# Fitting a minibinder to PdeM

How does a small protein settle onto a surface where oily side chains lie among lysine and arginine? It has to cover the hydrophobic groups without leaving the charged ones cut off from both water and a partner. Our target is PdeM, a ligase-associated DNA damage response endonuclease from Bacteroidota, and our binder has 88 residues.

Target sequence: MTHSLDLAGESVEFHPWGGLYWPAQSTLLLSDLHLGKVMHFRKYGAAVPREALLRNFDRLSRICTQFQPRTLCFLGDLFHSHVNREWDLFEKWARETGSRLQLIVGNHDIISPLRYEALGFELFQHLETGPFRLTHHPEKSPGRFNIAGHIHPAVRLGGAGRQTLRLPCFHLRANQLILPAFGAFTGTHALDPEPGDQFFALTGDAVVPLAVEQTGPTP

Starting binder: QFENSEEVIRRVVAVLEKDGSQELVKVYKGQLEADDDEIDIDLGEFFAAFGQEALFKAIAEGKSEKVINALFELINYFDNFVEEKRRQ

A model of the two together, with the target as the first chain:
Amino acid sequence: MTHSLDLAGESVEFHPWGGLYWPAQSTLLLSDLHLGKVMHFRKYGAAVPREALLRNFDRLSRICTQFQPRTLCFLGDLFHSHVNREWDLFEKWARETGSRLQLIVGNHDIISPLRYEALGFELFQHLETGPFRLTHHPEKSPGRFNIAGHIHPAVRLGGAGRQTLRLPCFHLRANQLILPAFGAFTGTHALDPEPGDQFFALTGDAVVPLAVEQTGPTP
Amino acid sequence: QFENSEEVIRRVVAVLEKDGSQELVKVYKGQLEADDDEIDIDLGEFFAAFGQEALFKAIAEGKSEKVINALFELINYFDNFVEEKRRQ
């Protein structure tokens, strides 16, 4: 179940898997997929299920079916590792998609730009579109609302109860939105609330806006 | 005395085996059987995230409090493990 709100005068939707949909431009923004990470774990003896290897591609296909975006923009860190079998799956997925593909290149995107361009990707260091400036790293952005990733933001929900949860979240400030990581099995960084911060936690099937009182400081 | 990943995993796997959670048992018990038992930050992040997905599924399926508490213990252990590794 998505959560709708206005950013910089534009209607947008937060998706429970961390995607941001911008209907007026038919554009879906995703950040920090970290494809290739699951193959890395298998060499350490972890009995990773085959379904986990395909989890990100299943999520990509399903969110694209839901929104049918004309443009799909990745805010960096698309692949975790060198070309591997997950790259072959990605190539197949990319050739079958009808969306215009964009990548805002992150510091850890190590696969050659030529390989992405052969799939029809447009590559940028940053992209200004409408009222937004799209970057991998959060930036000060006078005159445009910054949308970024990289941080893998999370909130820690602690109560008087026995246990706490660390949930991925959208992190909203006056002139900036940081997306949660889209990739399954990526790490998160729990943020301490500051005045004016808004957090939208991901619970697996919902986007939950949090009041500041509910997001106690990280211990 | 320090609790380590092997002790936590063994305790939690025992609960999951009694529940019949074969997929979860295979993943975590595989670590106990690995020749190289070192856990780096990336593997710790995987164990925490995989456990959290399992926790939400277990809640939705109405699994016992024992299973739910075991998954919380596993998640909390690896979340803390990752934070400690990041400080080093």

Every structure and binding effect here is predicted by computer, not measured. Each candidate is built on the best design so far, called the parent, and all mutations belong to the binder.

## The aromatic patch and its charged rim

What happens to binding if we go with F46K/F72Y? It is predicted to get far weaker. In the parent, F46 on helix 3 nestles among target F41, V48 and F185, while F72 on helix 4 meets target Q163 and L165. The candidate cannot be placed reliably. Putting a charge into a hydrophobic patch is a likely cause, though the tyrosine may contribute.

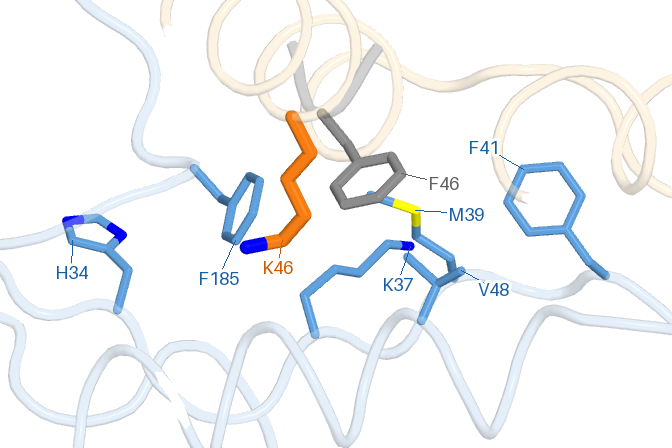
F46K is shown with the old side chain gray, the new one orange and target residues, including F41, V48 and F185, blue. Each close-up shows one of several predicted models, with close polar atoms joined by dashes; only those that persist from model to model count as bonds in the text.

How, does D36F/F72H change binding? It erodes predicted binding. Binder loop position 36 has no lasting contact either way. The more polar H72 keeps target Q163 but loses L165, and binder D42 and E83 stop resting against target K37 and R166, respectively. These losses may add up.

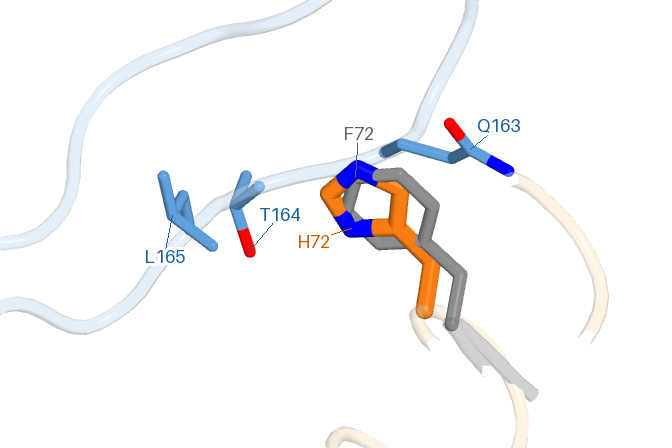
F72H is shown beside target Q163, T164 and L165.

Which binds more strongly, D42R/A49L/E53L or the parent? The parent does, in the model. Along helix 3, R42 trades target K37 for F41, and L49 reaches target T186 as well as F185. L53 still touches target F185 but gives up the glutamate's salt bridges to R55 and R59. The added packing seems not to repay the loss of two acids facing a basic rim.

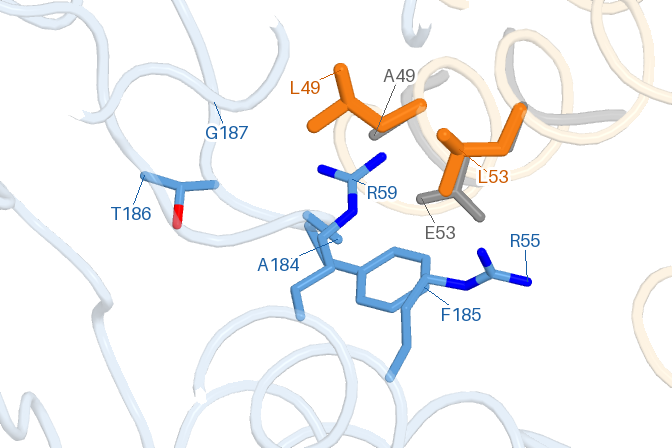
E53L and A49L appear with target R55, R59, F185 and T186.

Would you estimate that G44A/D79E strengthens, weakens or preserves binding? It preserves it, by this prediction, so the parent stays. Position 44 on helix 3 makes no consistent contact before or after, and on helix 4, E79 only grazes target R166, where D79 rests against it. Elsewhere, a new hydrogen bond from binder D40 to target Y44 may offset lost packing.

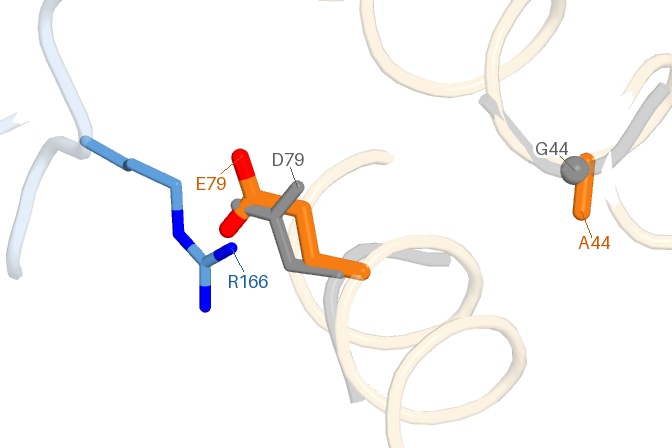
D79E and G44A are drawn with target R166.

How does G30Y/N76L bind compared with the parent? More weakly, the calculation says. In the parent, G30 on helix 2 just brushes target G45, and N76 on helix 4 brushes target Q163 and T164. Bulkier or oilier groups might fit these edges poorly, but the candidate yields no dependable arrangement to check.

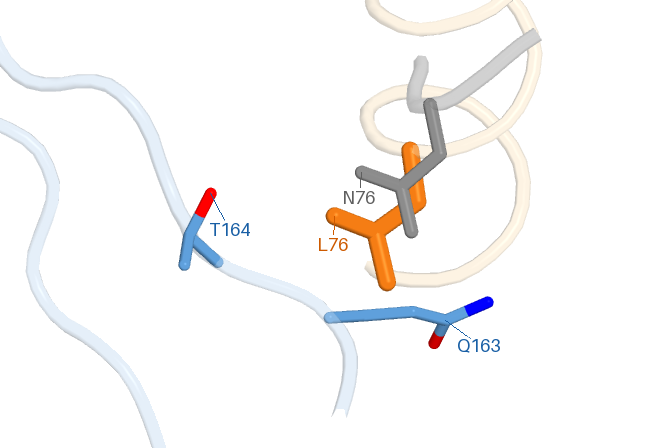
N76L appears beside target Q163 and T164.

Is complex formation favoured or disfavoured by Q52I/E53W? Disfavoured, as modelled. On the parent's helix 3, Q52 hydrogen-bonds to the backbone of target R166, and E53 pairs with target R55 and R59. The candidate's placement is uncertain, but an isoleucine side chain cannot hydrogen-bond and tryptophan has no charge, which plausibly explains the loss.

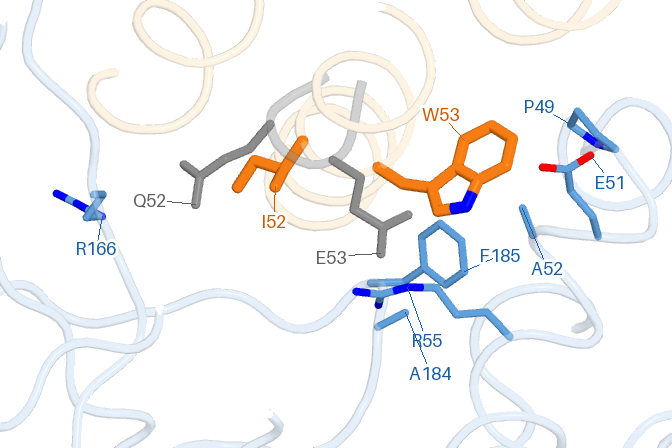
E53W and Q52I are shown with target R55, R166 and F185.

## Helix 3 and its neighbours

What happens if we choose S5P/E45D/E83D? Predicted binding improves, and this candidate becomes the parent. Position 5 on helix 1 has no lasting target contact in either form. D45 on helix 3 keeps target G187 but loses the salt bridge to K37, while D83 on helix 4 still pairs with target R156 and R166, with less packing. These contacts do not explain the gain, and no single mutation can claim it.

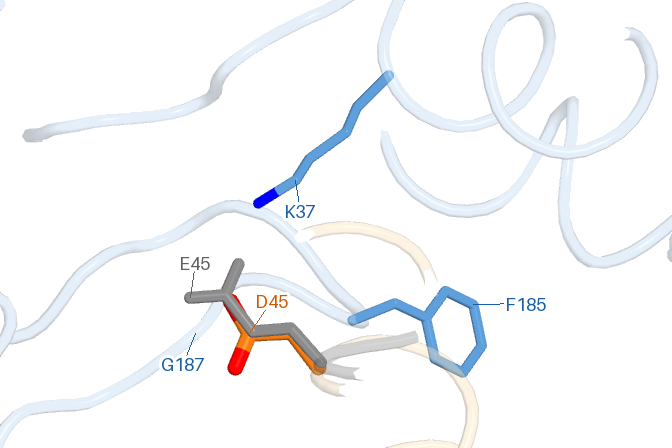
E45D is drawn with target K37, F185 and G187.

Briefly, what does E53W/D83E do to binding? It erodes it, in the model. W53 spreads over target P49, E51, A52 and F185 but forfeits the salt bridge to R55. E83 pairs with target R166 and no longer with R156. Once again, extra surface appears to be a poor substitute for charge pairing.

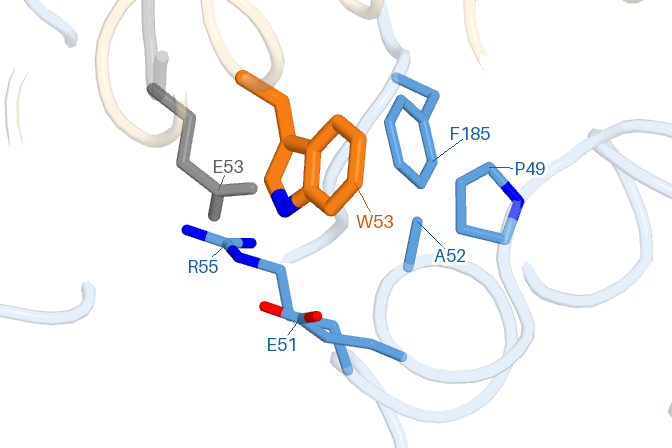
E53W appears among target P49, E51, A52, R55 and F185.

How would you rank D42E/F50M against the parent? The parent is predicted to bind more strongly. Lengthening binder D42 by one carbon keeps target F41 but loses the salt bridge to K37. Further along helix 3, M50 touches only target F185, whereas phenylalanine also covers P49. Conserving charge and hydrophobicity, it seems, need not conserve fit.

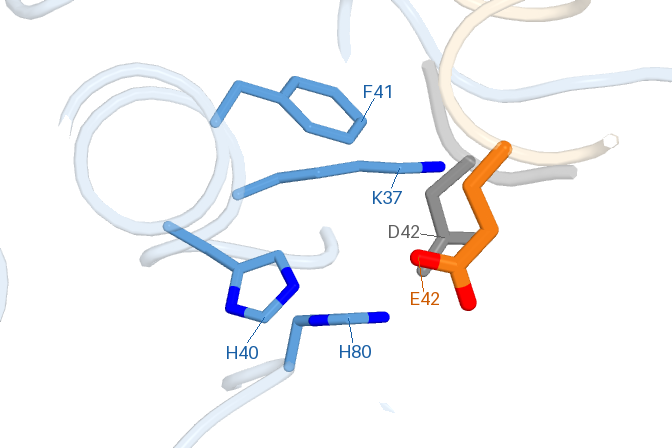
D42E is shown with target K37, H40, F41 and H80.

What is your best estimate for G30L/D45W: stronger, weaker or unchanged? Weaker, by this calculation. L30 leans on target A47, where glycine only skims G45, and W45 meets target G187 just as aspartate does. The contacts show no clear cause, although removing an acid near target K37 could cost some attraction.

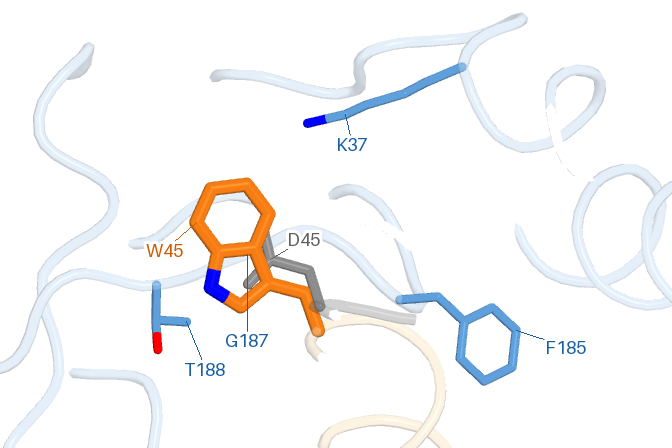
D45W appears with target K37, F185, G187 and T188.

## Helix 4 and the flanking contacts

How does D40E/L43N/F72D hold the target compared with the parent? Far more weakly, according to the prediction. In the parent, loop residue D40 grazes target H40 and Y44, L43 on helix 3 covers target F41, and F72 lies against target Q163 and L165. No trustworthy complex emerges for the candidate. Making two hydrophobic contacts polar probably removes much of the reward for burying them.

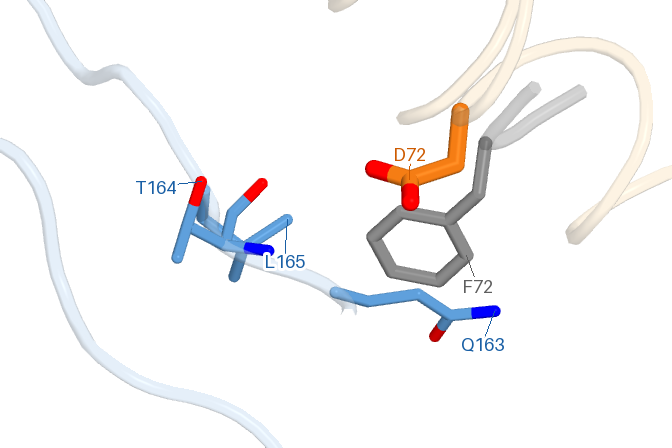
F72D is drawn beside target Q163, T164 and L165.

Does D83H/R86M favour or disfavour the complex? It is computed to disfavour it strongly. At the end of helix 4, H83 loses the aspartate's salt bridges to target R156 and R166. M86 removes a positive charge close to target R166 but scarcely reaches H189. Apparently neither that relief nor a new bridge from binder D79 to target R166 makes up for the missing acid.

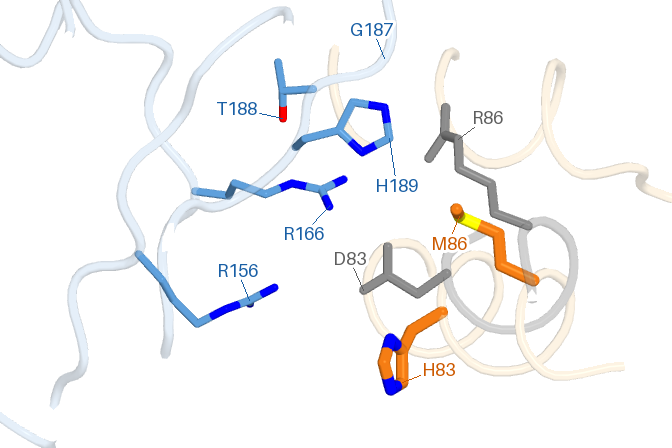
D83H and R86M are shown with target R156, R166 and H189.

What happens to binding with F50I/D79E? Nothing much is predicted to change, and we keep the parent. I50 retains target F185 but loses P49, while E79 adds a salt bridge to its existing contact with target R166. The effects may cancel, or both may be small.

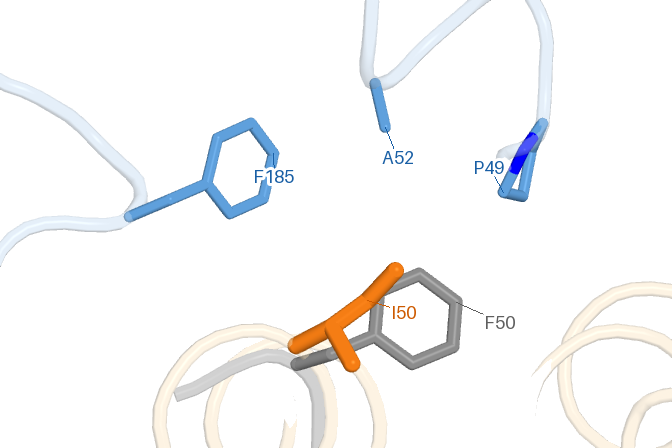
F50I appears with target P49, A52 and F185.

## Along the target's F185 loop

In short, how does D45E/F72I alter binding? It boosts predicted binding, and both mutations are carried forward. E45 keeps target G187 and regains the salt bridge to K37, as binder D42 loses its own. I72 keeps target Q163 but releases L165. Elsewhere, binder E53 pairs with target R59, and binder N76 hydrogen-bonds to the backbone of target T164. The binder may be settling differently, though we cannot divide the credit.

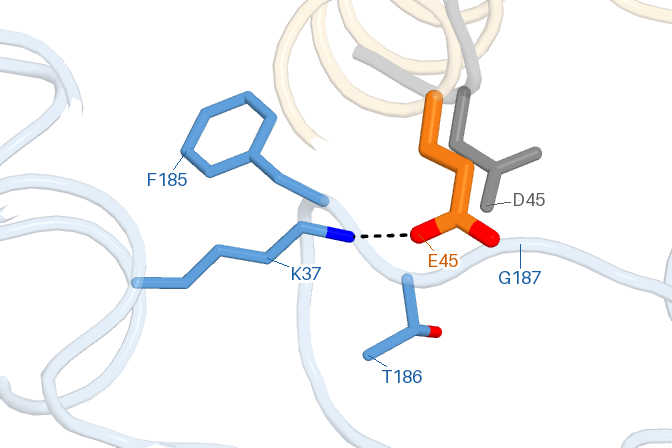
D45E is shown with target K37, F185, T186 and G187.

Which ranks as the stronger binder, A49G/Q52R or the parent? The candidate appears stronger in the model and becomes the parent. G49 only skims target A184 and F185, where alanine presses on F185. R52 keeps the glutamine's hydrogen bond to the backbone of target R166, despite bringing like charges together. The contacts offer no obvious gain; perhaps glycine gives the target loop room.

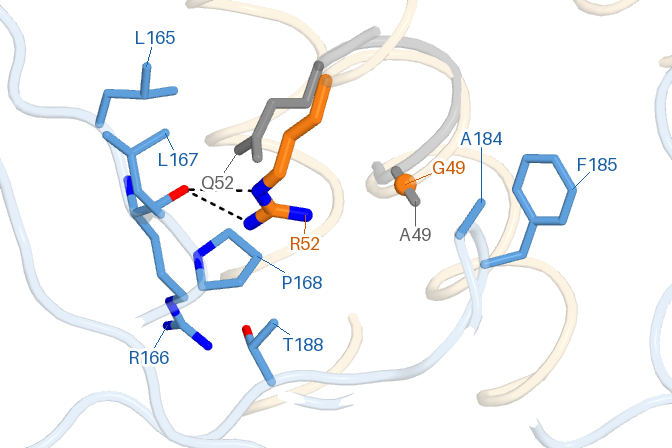
Q52R and A49G are drawn with target R166, A184 and F185.

Would you expect K26E/G49E to strengthen, weaken or preserve binding? It weakens it greatly, by this prediction. E26 on helix 2 grazes target A47, where lysine has no regular partner. E49 presses on target A184 and F185 and hydrogen-bonds to the backbone of F185 and T186, but binder F46 loses target A52 and binder F56 loses target G204. Crowding, or stripping water from a carboxylate, may outweigh the new bonds.

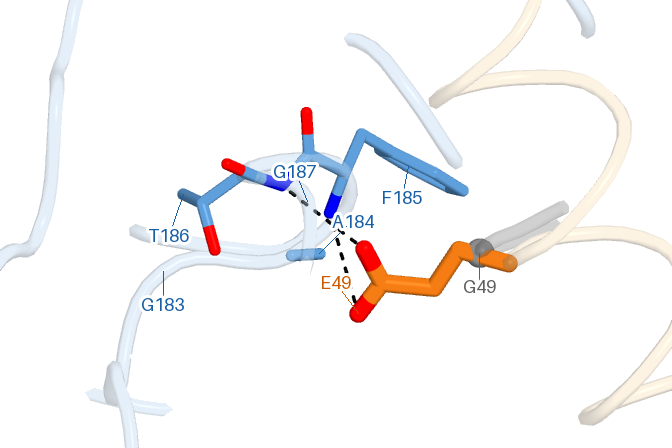
G49E appears beside target A184, F185 and T186.

## The whole interface

The best design is the A49G/Q52R candidate, which differs from the start by S5P/A49G/Q52R/F72I/E83D, position 45 having returned to glutamate. It is predicted to bind far better than the starting binder, with a confidently modelled interface.

Final binder: QFENPEEVIRRVVAVLEKDGSQELVKVYKGQLEADDDEIDIDLGEFFAGFGREALFKAIAEGKSEKVINALIELINYFDNFVDEKRRQ

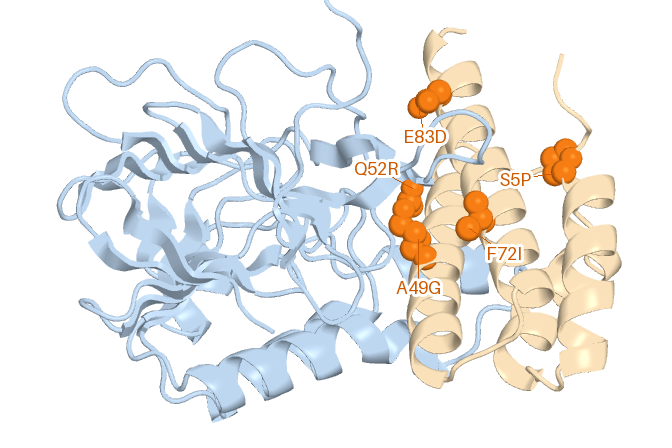
The final complex shows the target in pale blue, the binder in pale orange and side chains that differ from the start as orange spheres.

So what does PdeM want? Because the mutations come in groups, the answer is an inference. The predictions favour a hydrophobic centre on helix 3, with binder L43, F46 and F50 covering the patch around target F41, V48 and F185, and binder F56 against target L167. Around it they favour acids: binder D42 and E45 near target K37, binder E53 facing target R55 and R59, and binder D79 and D83 at target R166.

They also lean toward a tiny residue at binder position 49, a hydrogen-bond donor at 52 and a nonpolar side chain, not necessarily aromatic, at 72. They argue against making the hydrophobic centre polar, crowding binder position 49, or trading paired acids for oily bulk, even when that adds contacts.